The starting design is an 86-residue helical minibinder against the ATP synthase epsilon chain of Pelagibacter ubique.

Target sequence: MSEEFKIEIVNPEKSFLSKEDVTEVVVPAFEGEMGILKDHISIISFLKPGIIKIFSKSGEDNYYVEDGIVEFKNNNLSVLTSSIFNIKDIDKDKISELLTQAEENSKNSDITDQNKYLVDQKIDVLKTLN

Starting binder: SEEAKMARLEERVGRAEAKRERLAASDDPADRRRYLQLSMELIRLAIGVRKVERRLNGESPEGDEEDEEELRRYMAEYEERERRRQ

Folding the sequences together gives this model.
Amino acid sequence: MSEEFKIEIVNPEKSFLSKEDVTEVVVPAFEGEMGILKDHISIISFLKPGIIKIFSKSGEDNYYVEDGIVEFKNNNLSVLTSSIFNIKDIDKDKISELLTQAEENSKNSDITDQNKYLVDQKIDVLKTLN
Amino acid sequence: SEEAKMARLEERVGRAEAKRERLAASDDPADRRRYLQLSMELIRLAIGVRKVERRLNGESPEGDEEDEEELRRYMAEYEERERRRQ
Repeated sequence: MSEEFKIEIVNPEKSFLSKEDVTEVVVPAFEGEMGILKDHISIISFLKPGIIKIFSKSGEDNYYVEDGIVEFKNNNLSVLTSSIFNIKDIDKDKISELLTQAEENSKNSDITDQNKYLVDQKIDVLKTLN
Repeated sequence: SEEAKMARLEERVGRAEAKRERLAASDDPADRRRYLQLSMELIRLAIGVRKVERRLNGESPEGDEEDEEELRRYMAEYEERERRRQ
């Protein structure tokens, strides 16, 4: 039998996603991509720009995130993020808009070295989405 | 003692989780804001738990400052994004 657990993703405007038949989630943690399965140890991790991949019996659902905090506890994965998009809903015009904004921020923002790292990661991810 | 600190943290975690759970199904914007606030509280508590665990396991305290710095960075980015979205 597949081992299933729950994910909930919270966006400040609304609950973005709640799904209970999840078999694995891959998150773009600062330490690198991290795969979370049922009965994973309790963790908290911070997300960099990247792709959250949600696997279930119905297939794979992918979301672009620009930030976030994940907590896994008691077979519940909670993701708090301020910027998330379903990959299926992002067209090329939106990707271009996000990329232009990120490139502007990288060059003209009065930001720390760490924040520039995060903006550059965002640019790299957006380029892979075309 | 570190064990006493852990017990207090776990009790606070339990109370915060119970409050958040009662808000989980609500679509009311005020309840969604409170849900997020409780999620942030739980994250701060989880960082506290990691501090105590490091002490109990004899681990280096360097992770304490790193966890706090990353949380501060996330909070700053979150607040800035909220301001721009409105």

All structures and outcomes here are computed rather than measured, so real binding may differ.

Binder helix 2 lays L36, I43 and A46 across a hydrophobic patch formed by target P12, I44, I69 and L80. Helix 3 meets target F46 through E70 and L71, and target loops through Y74 and Y78. Helix 1 adds a salt bridge from E17 to target K73. Residues belong to the binder unless marked as the target's, and each mutant is made from the parent, the best design so far.

## Mutant 1

Q: Does A46S+L71K help or harm binding?

A: It harms predicted binding. A46 rested against target I44 and L71 against target F46, and the mutant has no reliable pose. Polar groups probably suit these greasy partners poorly, though neither substitution is tested alone.

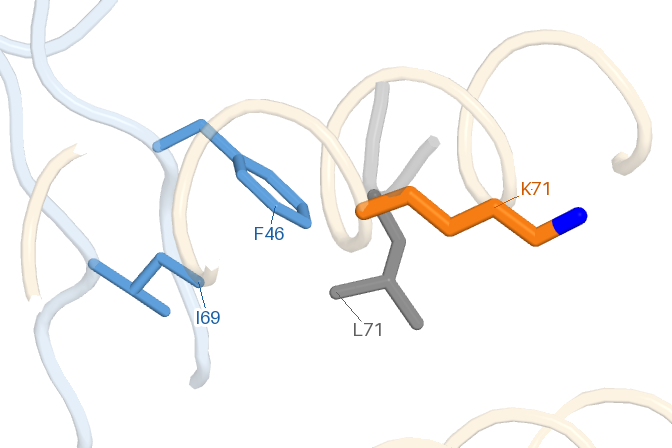
L71K overlaid on the parent's pose near target F46 and I69, with the old side chain gray, the new one orange and target residues blue. These views use one predicted model apiece and draw its polar contacts as dashes; the text goes by what most predictions agree on, which may be fewer bonds.

## Mutant 2

Q: Does Q37I+E41F+I47L improve recognition of the target?

A: No, predicted recognition worsens. Q37 and E41 had no stable target contacts, and I47 only grazed target I44 and F46. The mutant's placement is uncertain, and these contacts do not explain the loss.

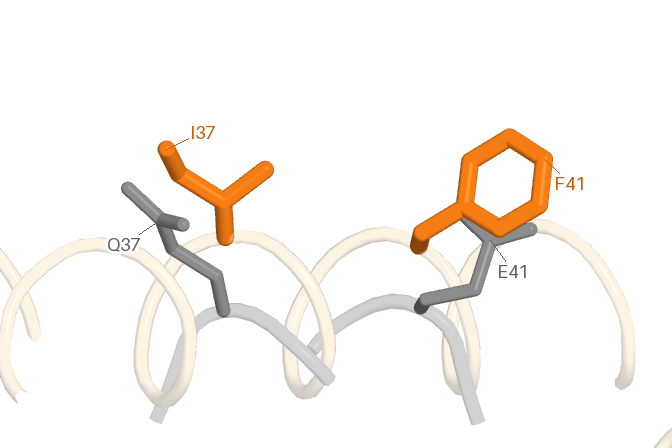
Q37I+E41F overlaid on the parent's pose, with no target residue near enough to draw.

## Mutant 3

Q: Rate E70I: helps, hurts or neutral?

A: It hurts in the model. E70 lay against target F46, seemingly a good partner for isoleucine, yet no dependable pose emerges. The contacts leave this unexplained.

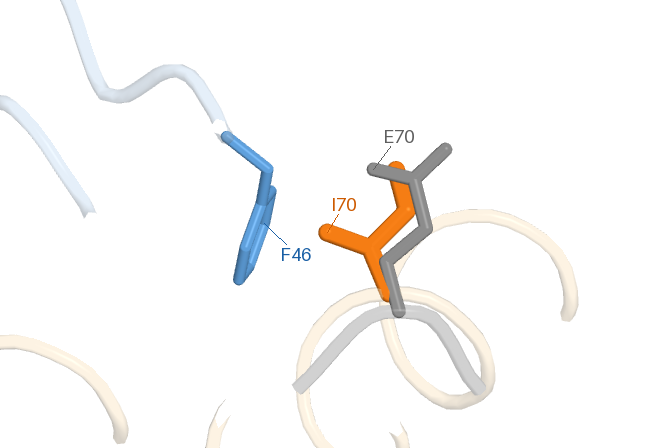
E70I overlaid on the parent's pose beside target F46.

## Mutant 4

Q: How should V13D+I43Y+R50I bind compared with the parent?

A: It is predicted to bind worse, with no clear pose. V13 brushed target K73, I43 nestled among target I44, I69 and L80, and R50 hydrogen-bonded to the backbone of target I44. Tyrosine may crowd the patch, and an isoleucine side chain cannot supply that bond.

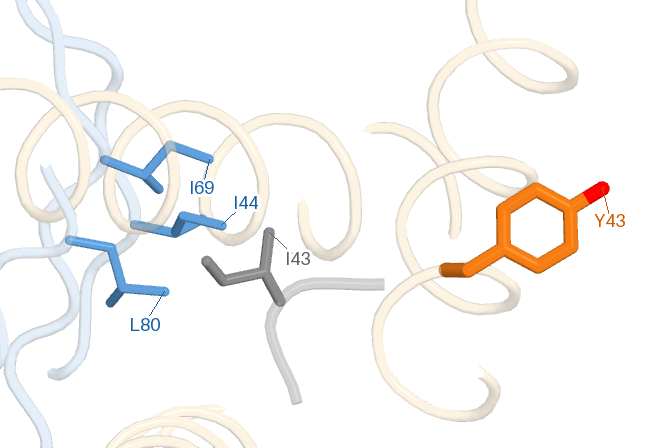
I43Y overlaid on the parent's pose among target I44, I69 and L80.

## Mutant 5

Q: Is E17V+L36V+Y78W helpful or harmful?

A: Harmful, by prediction, and the pose is unresolved. Valine cannot keep E17's salt bridge to target K73, and shortening L36 may loosen its fit against target P12 and L80. Tryptophan also needs more room than Y78 occupied by target P12 and S82.

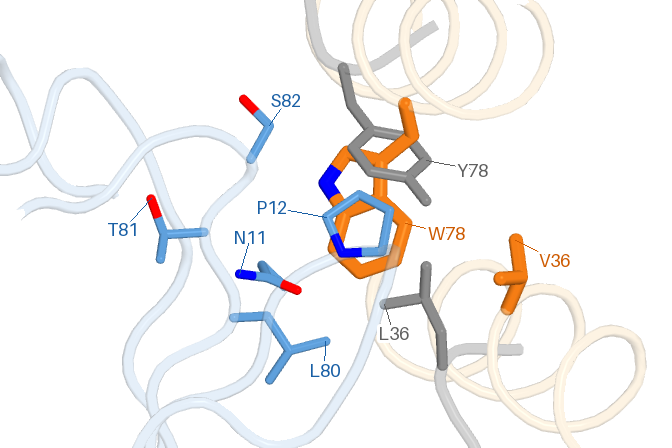
L36V+Y78W with target N11, P12, L80, T81 and S82.

## Mutant 6

Q: Does R20K confer better recognition?

A: Yes, predicted recognition improves, and R20K is carried forward. On helix 1, R20 only skimmed target E71 and S78, whereas K20 forms a salt bridge with target E8. Y35 also gains packing against that glutamate. The shorter lysine apparently places its positive charge more usefully.

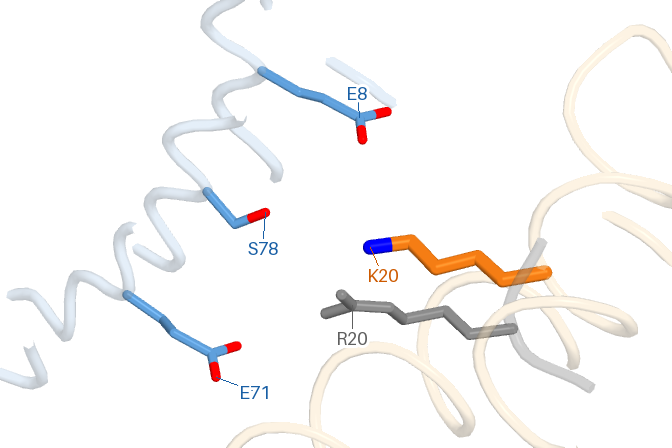
R20K with target E8, E71 and S78.

## Mutant 7

Q: With K20 in place, does E70I help, hurt or change nothing?

A: It hurts predicted binding greatly. E70 again leaned on target F46, and again the mutant cannot be placed reliably. The new lysine does not make this substitution tolerable.

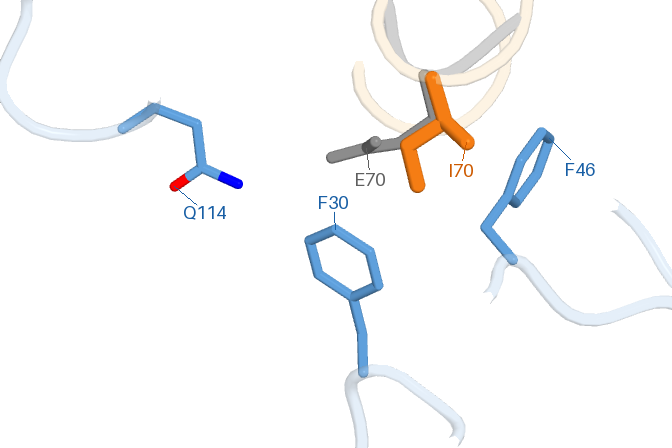
E70I overlaid on the parent's pose near target F30, F46 and Q114.

## Mutant 8

Q: Should Y78K bind better or worse than the parent?

A: Far worse, the model predicts, with no trustworthy pose. Y78 sat against target P12 and S82. Aromatic rings pack well on proline, and a flexible, charged lysine is probably a poor replacement.

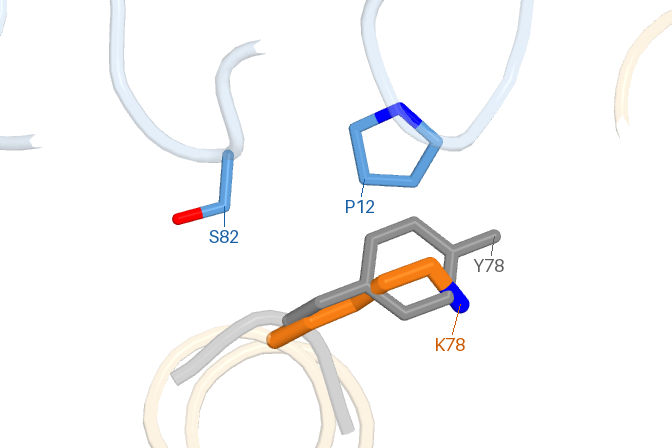
Y78K overlaid on the parent's pose beside target P12 and S82.

## Mutant 9

Q: Plainly, does E17Q+R73M help or harm?

A: It harms modelled binding. Q17 loses the marginal contact that E17 has with target K73 in this parent. On helix 3, R73 reached target Q114 and L118, while M73 keeps only the former. Lost charge or lost packing could be responsible.

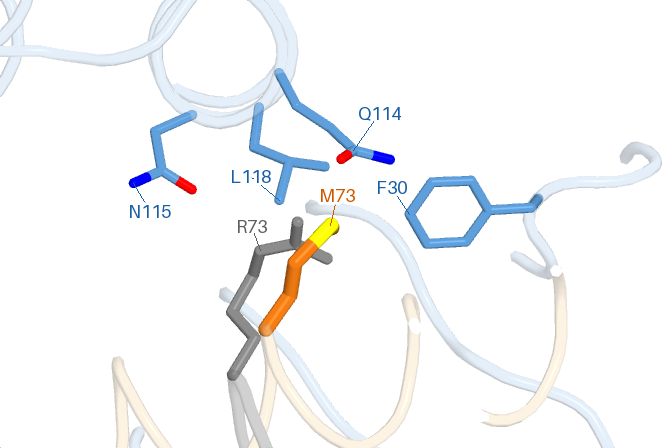
R73M with target F30, Q114, N115 and L118.

## Mutant 10

Q: Does G63P+D67M improve recognition?

A: Yes, predicted recognition improves, and both helix 3 substitutions join the parent. Binder D67 hardly reached target F46, whereas M67 packs against target I44, plausibly a better match for this hydrophobic surface. Position 63 has no steady target contact before or after, though proline could stiffen the backbone.

Elsewhere, R32, L71 and Y74 gain contacts with target F16, I69 and F46, respectively. R50 loses its backbone hydrogen bond, R73 leaves target Q114, and Y74 leaves target L80.

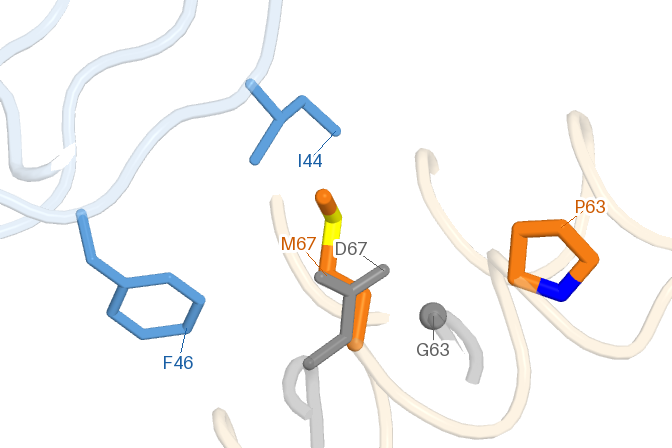
G63P+D67M with target I44 and F46.

## Mutant 11

Q: Rate M40I+E70I+Y74F: helps, hurts or neutral?

A: It helps predicted binding greatly, and all three are kept. The pose shifts. I40 retains methionine's contact with target L80, while I70 covers target G68 and I69 as well as F46. Y74 lay against target F46 and D67 through I69, hydrogen-bonding to that aspartate. F74, lacking the hydroxyl, instead settles among target V10, N11, P12, L80 and T81.

E17 regains its salt bridge, L36 reaches target K14 and E66 meets target F46, while R32, L71 and Y78 give up some packing. Since E70I alone hurt earlier parents, its fit may depend on M67, F74 or the shifted pose. No single substitution can take the credit.

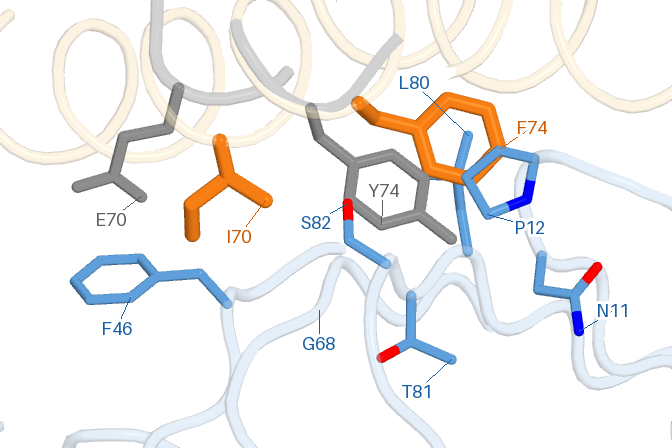
E70I+Y74F with target N11, P12, F46, G68, L80, T81 and S82, the old binder overlaid on the new pose.

## Mutant 12

Q: How should A46S+E66D compare with the parent?

A: It is expected to bind far worse, and its placement is uncertain. A46 lightly touched target I44 and E71, and binder E66 lay against target F46. Aspartate may be too short, and both new residues favor helices less. A46S has now appeared in two losing mutants, but never alone.

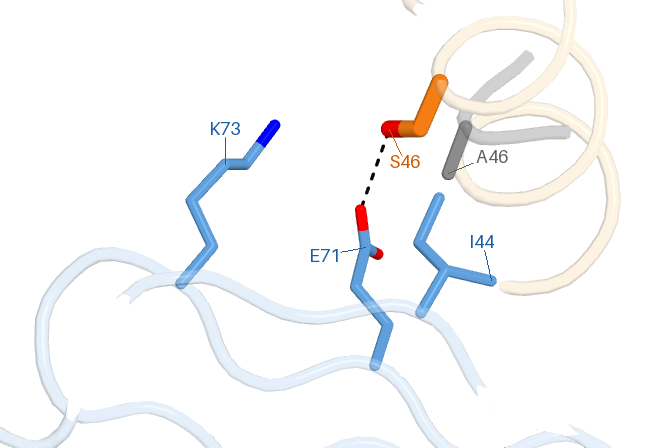
A46S with target I44, E71 and K73.

## Mutant 13

Q: Does M67I help or harm binding?

A: It severely harms predicted binding, leaving no convincing pose. M67 stretched across target I44, S45, F46 and I69. Isoleucine is also hydrophobic but is shorter and branched near the backbone, so reach and flexibility probably matter here.

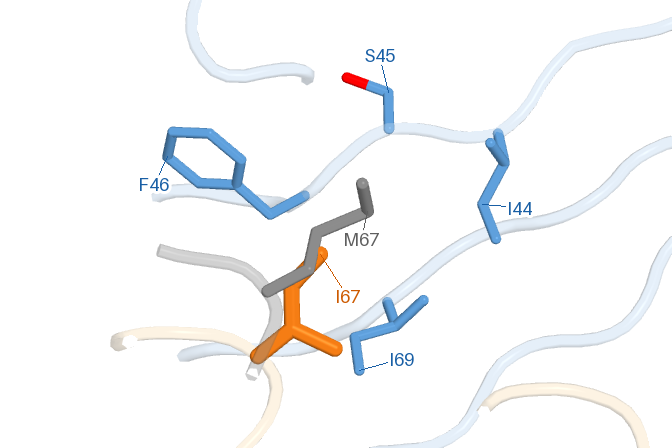
M67I overlaid on the parent's pose by target I44, S45, F46 and I69.

## Mutant 14

Q: Does R81A confer better recognition?

A: No, predicted recognition is about the same, and the parent keeps R81. This helix 3 arginine packed against target P12 and formed a salt bridge with target E13, both of which alanine scarcely reaches. R84 takes over the bridge, which may compensate. S39 also replaces Y35 in hydrogen-bonding to target E8.

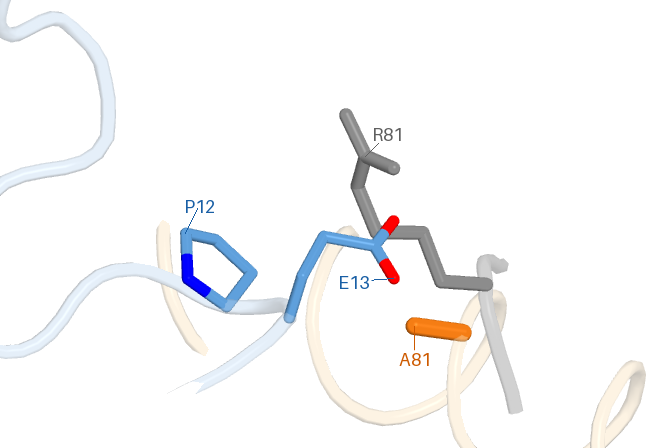
R81A with target P12 and E13.

## Mutant 15

Q: Rate Y35P+L36W+M67F: helps, hurts or neutral?

A: It hurts badly in the model, and no firm pose is found. Proline removes Y35's hydrogen bond to target E8 and may kink helix 2. Bulky rings may not fit where L36 met target V10 and K14, or where M67 lay beside target F46.

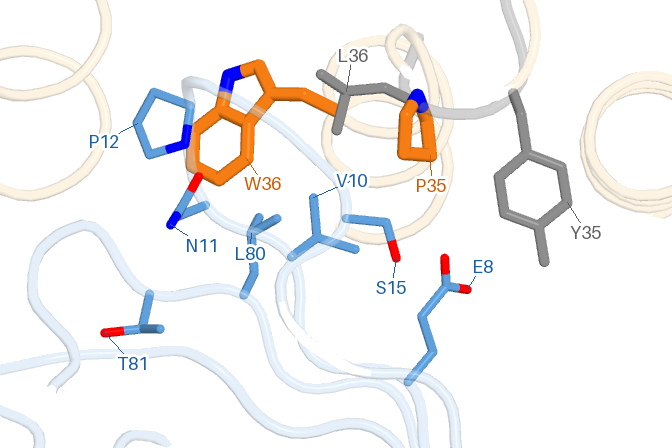
Y35P+L36W with target E8, V10, N11, P12, S15, L80 and T81.

## Mutant 16

Q: Should Y35L+F74H bind better or worse than the parent?

A: Far worse, by prediction, with an unresolved pose. Leucine cannot reproduce Y35's hydrogen bond to target E8, and polar histidine probably suits target V10, P12 and L80 less than phenylalanine does. Their effects cannot be separated.

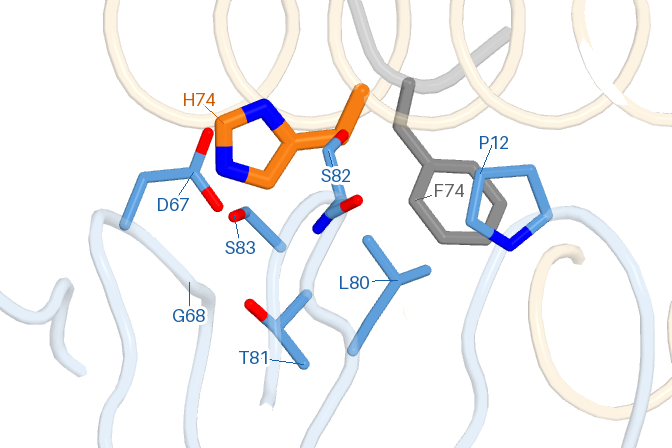
F74H overlaid on the parent's pose near target P12, D67, G68, L80, T81, S82 and S83.

## What this target wants

The best design is mutant 11, which carries R20K+M40I+G63P+D67M+E70I+Y74F and is predicted to bind far better than the start.

Final sequence: SEEAKMARLEERVGRAEAKKERLAASDDPADRRRYLQLSIELIRLAIGVRKVERRLNGESPEPDEEMEEILRRFMAEYEERERRRQ

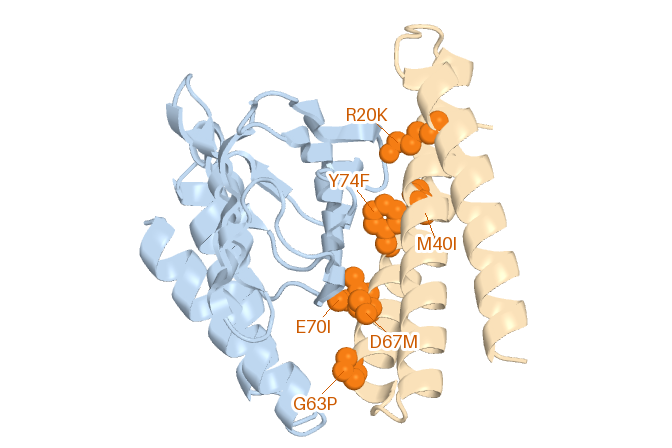
The final complex, with the target pale blue, the binder pale orange and side chains changed from the start as orange spheres.

The predictions favor a hydrophobic center: flexible M67 across target I44 and F46, aliphatic I40 and I43 on target L80, and aromatic F74 and Y78 around target P12. I70 suits target F46 and I69, but was favored only with its accompanying substitutions. At the edge, they favor lysine at 20 opposite target E8, and the best design retains Y35 there and E17 opposite target K73. R81 appears dispensable.

The clearest things to avoid are isoleucine at 67, lysine at 78 and E70I alone in the early designs. Combined substitutions also argue, less certainly, against polar residues at 46, 71 and 74, large rings at 36 and 43, and proline within helix 2.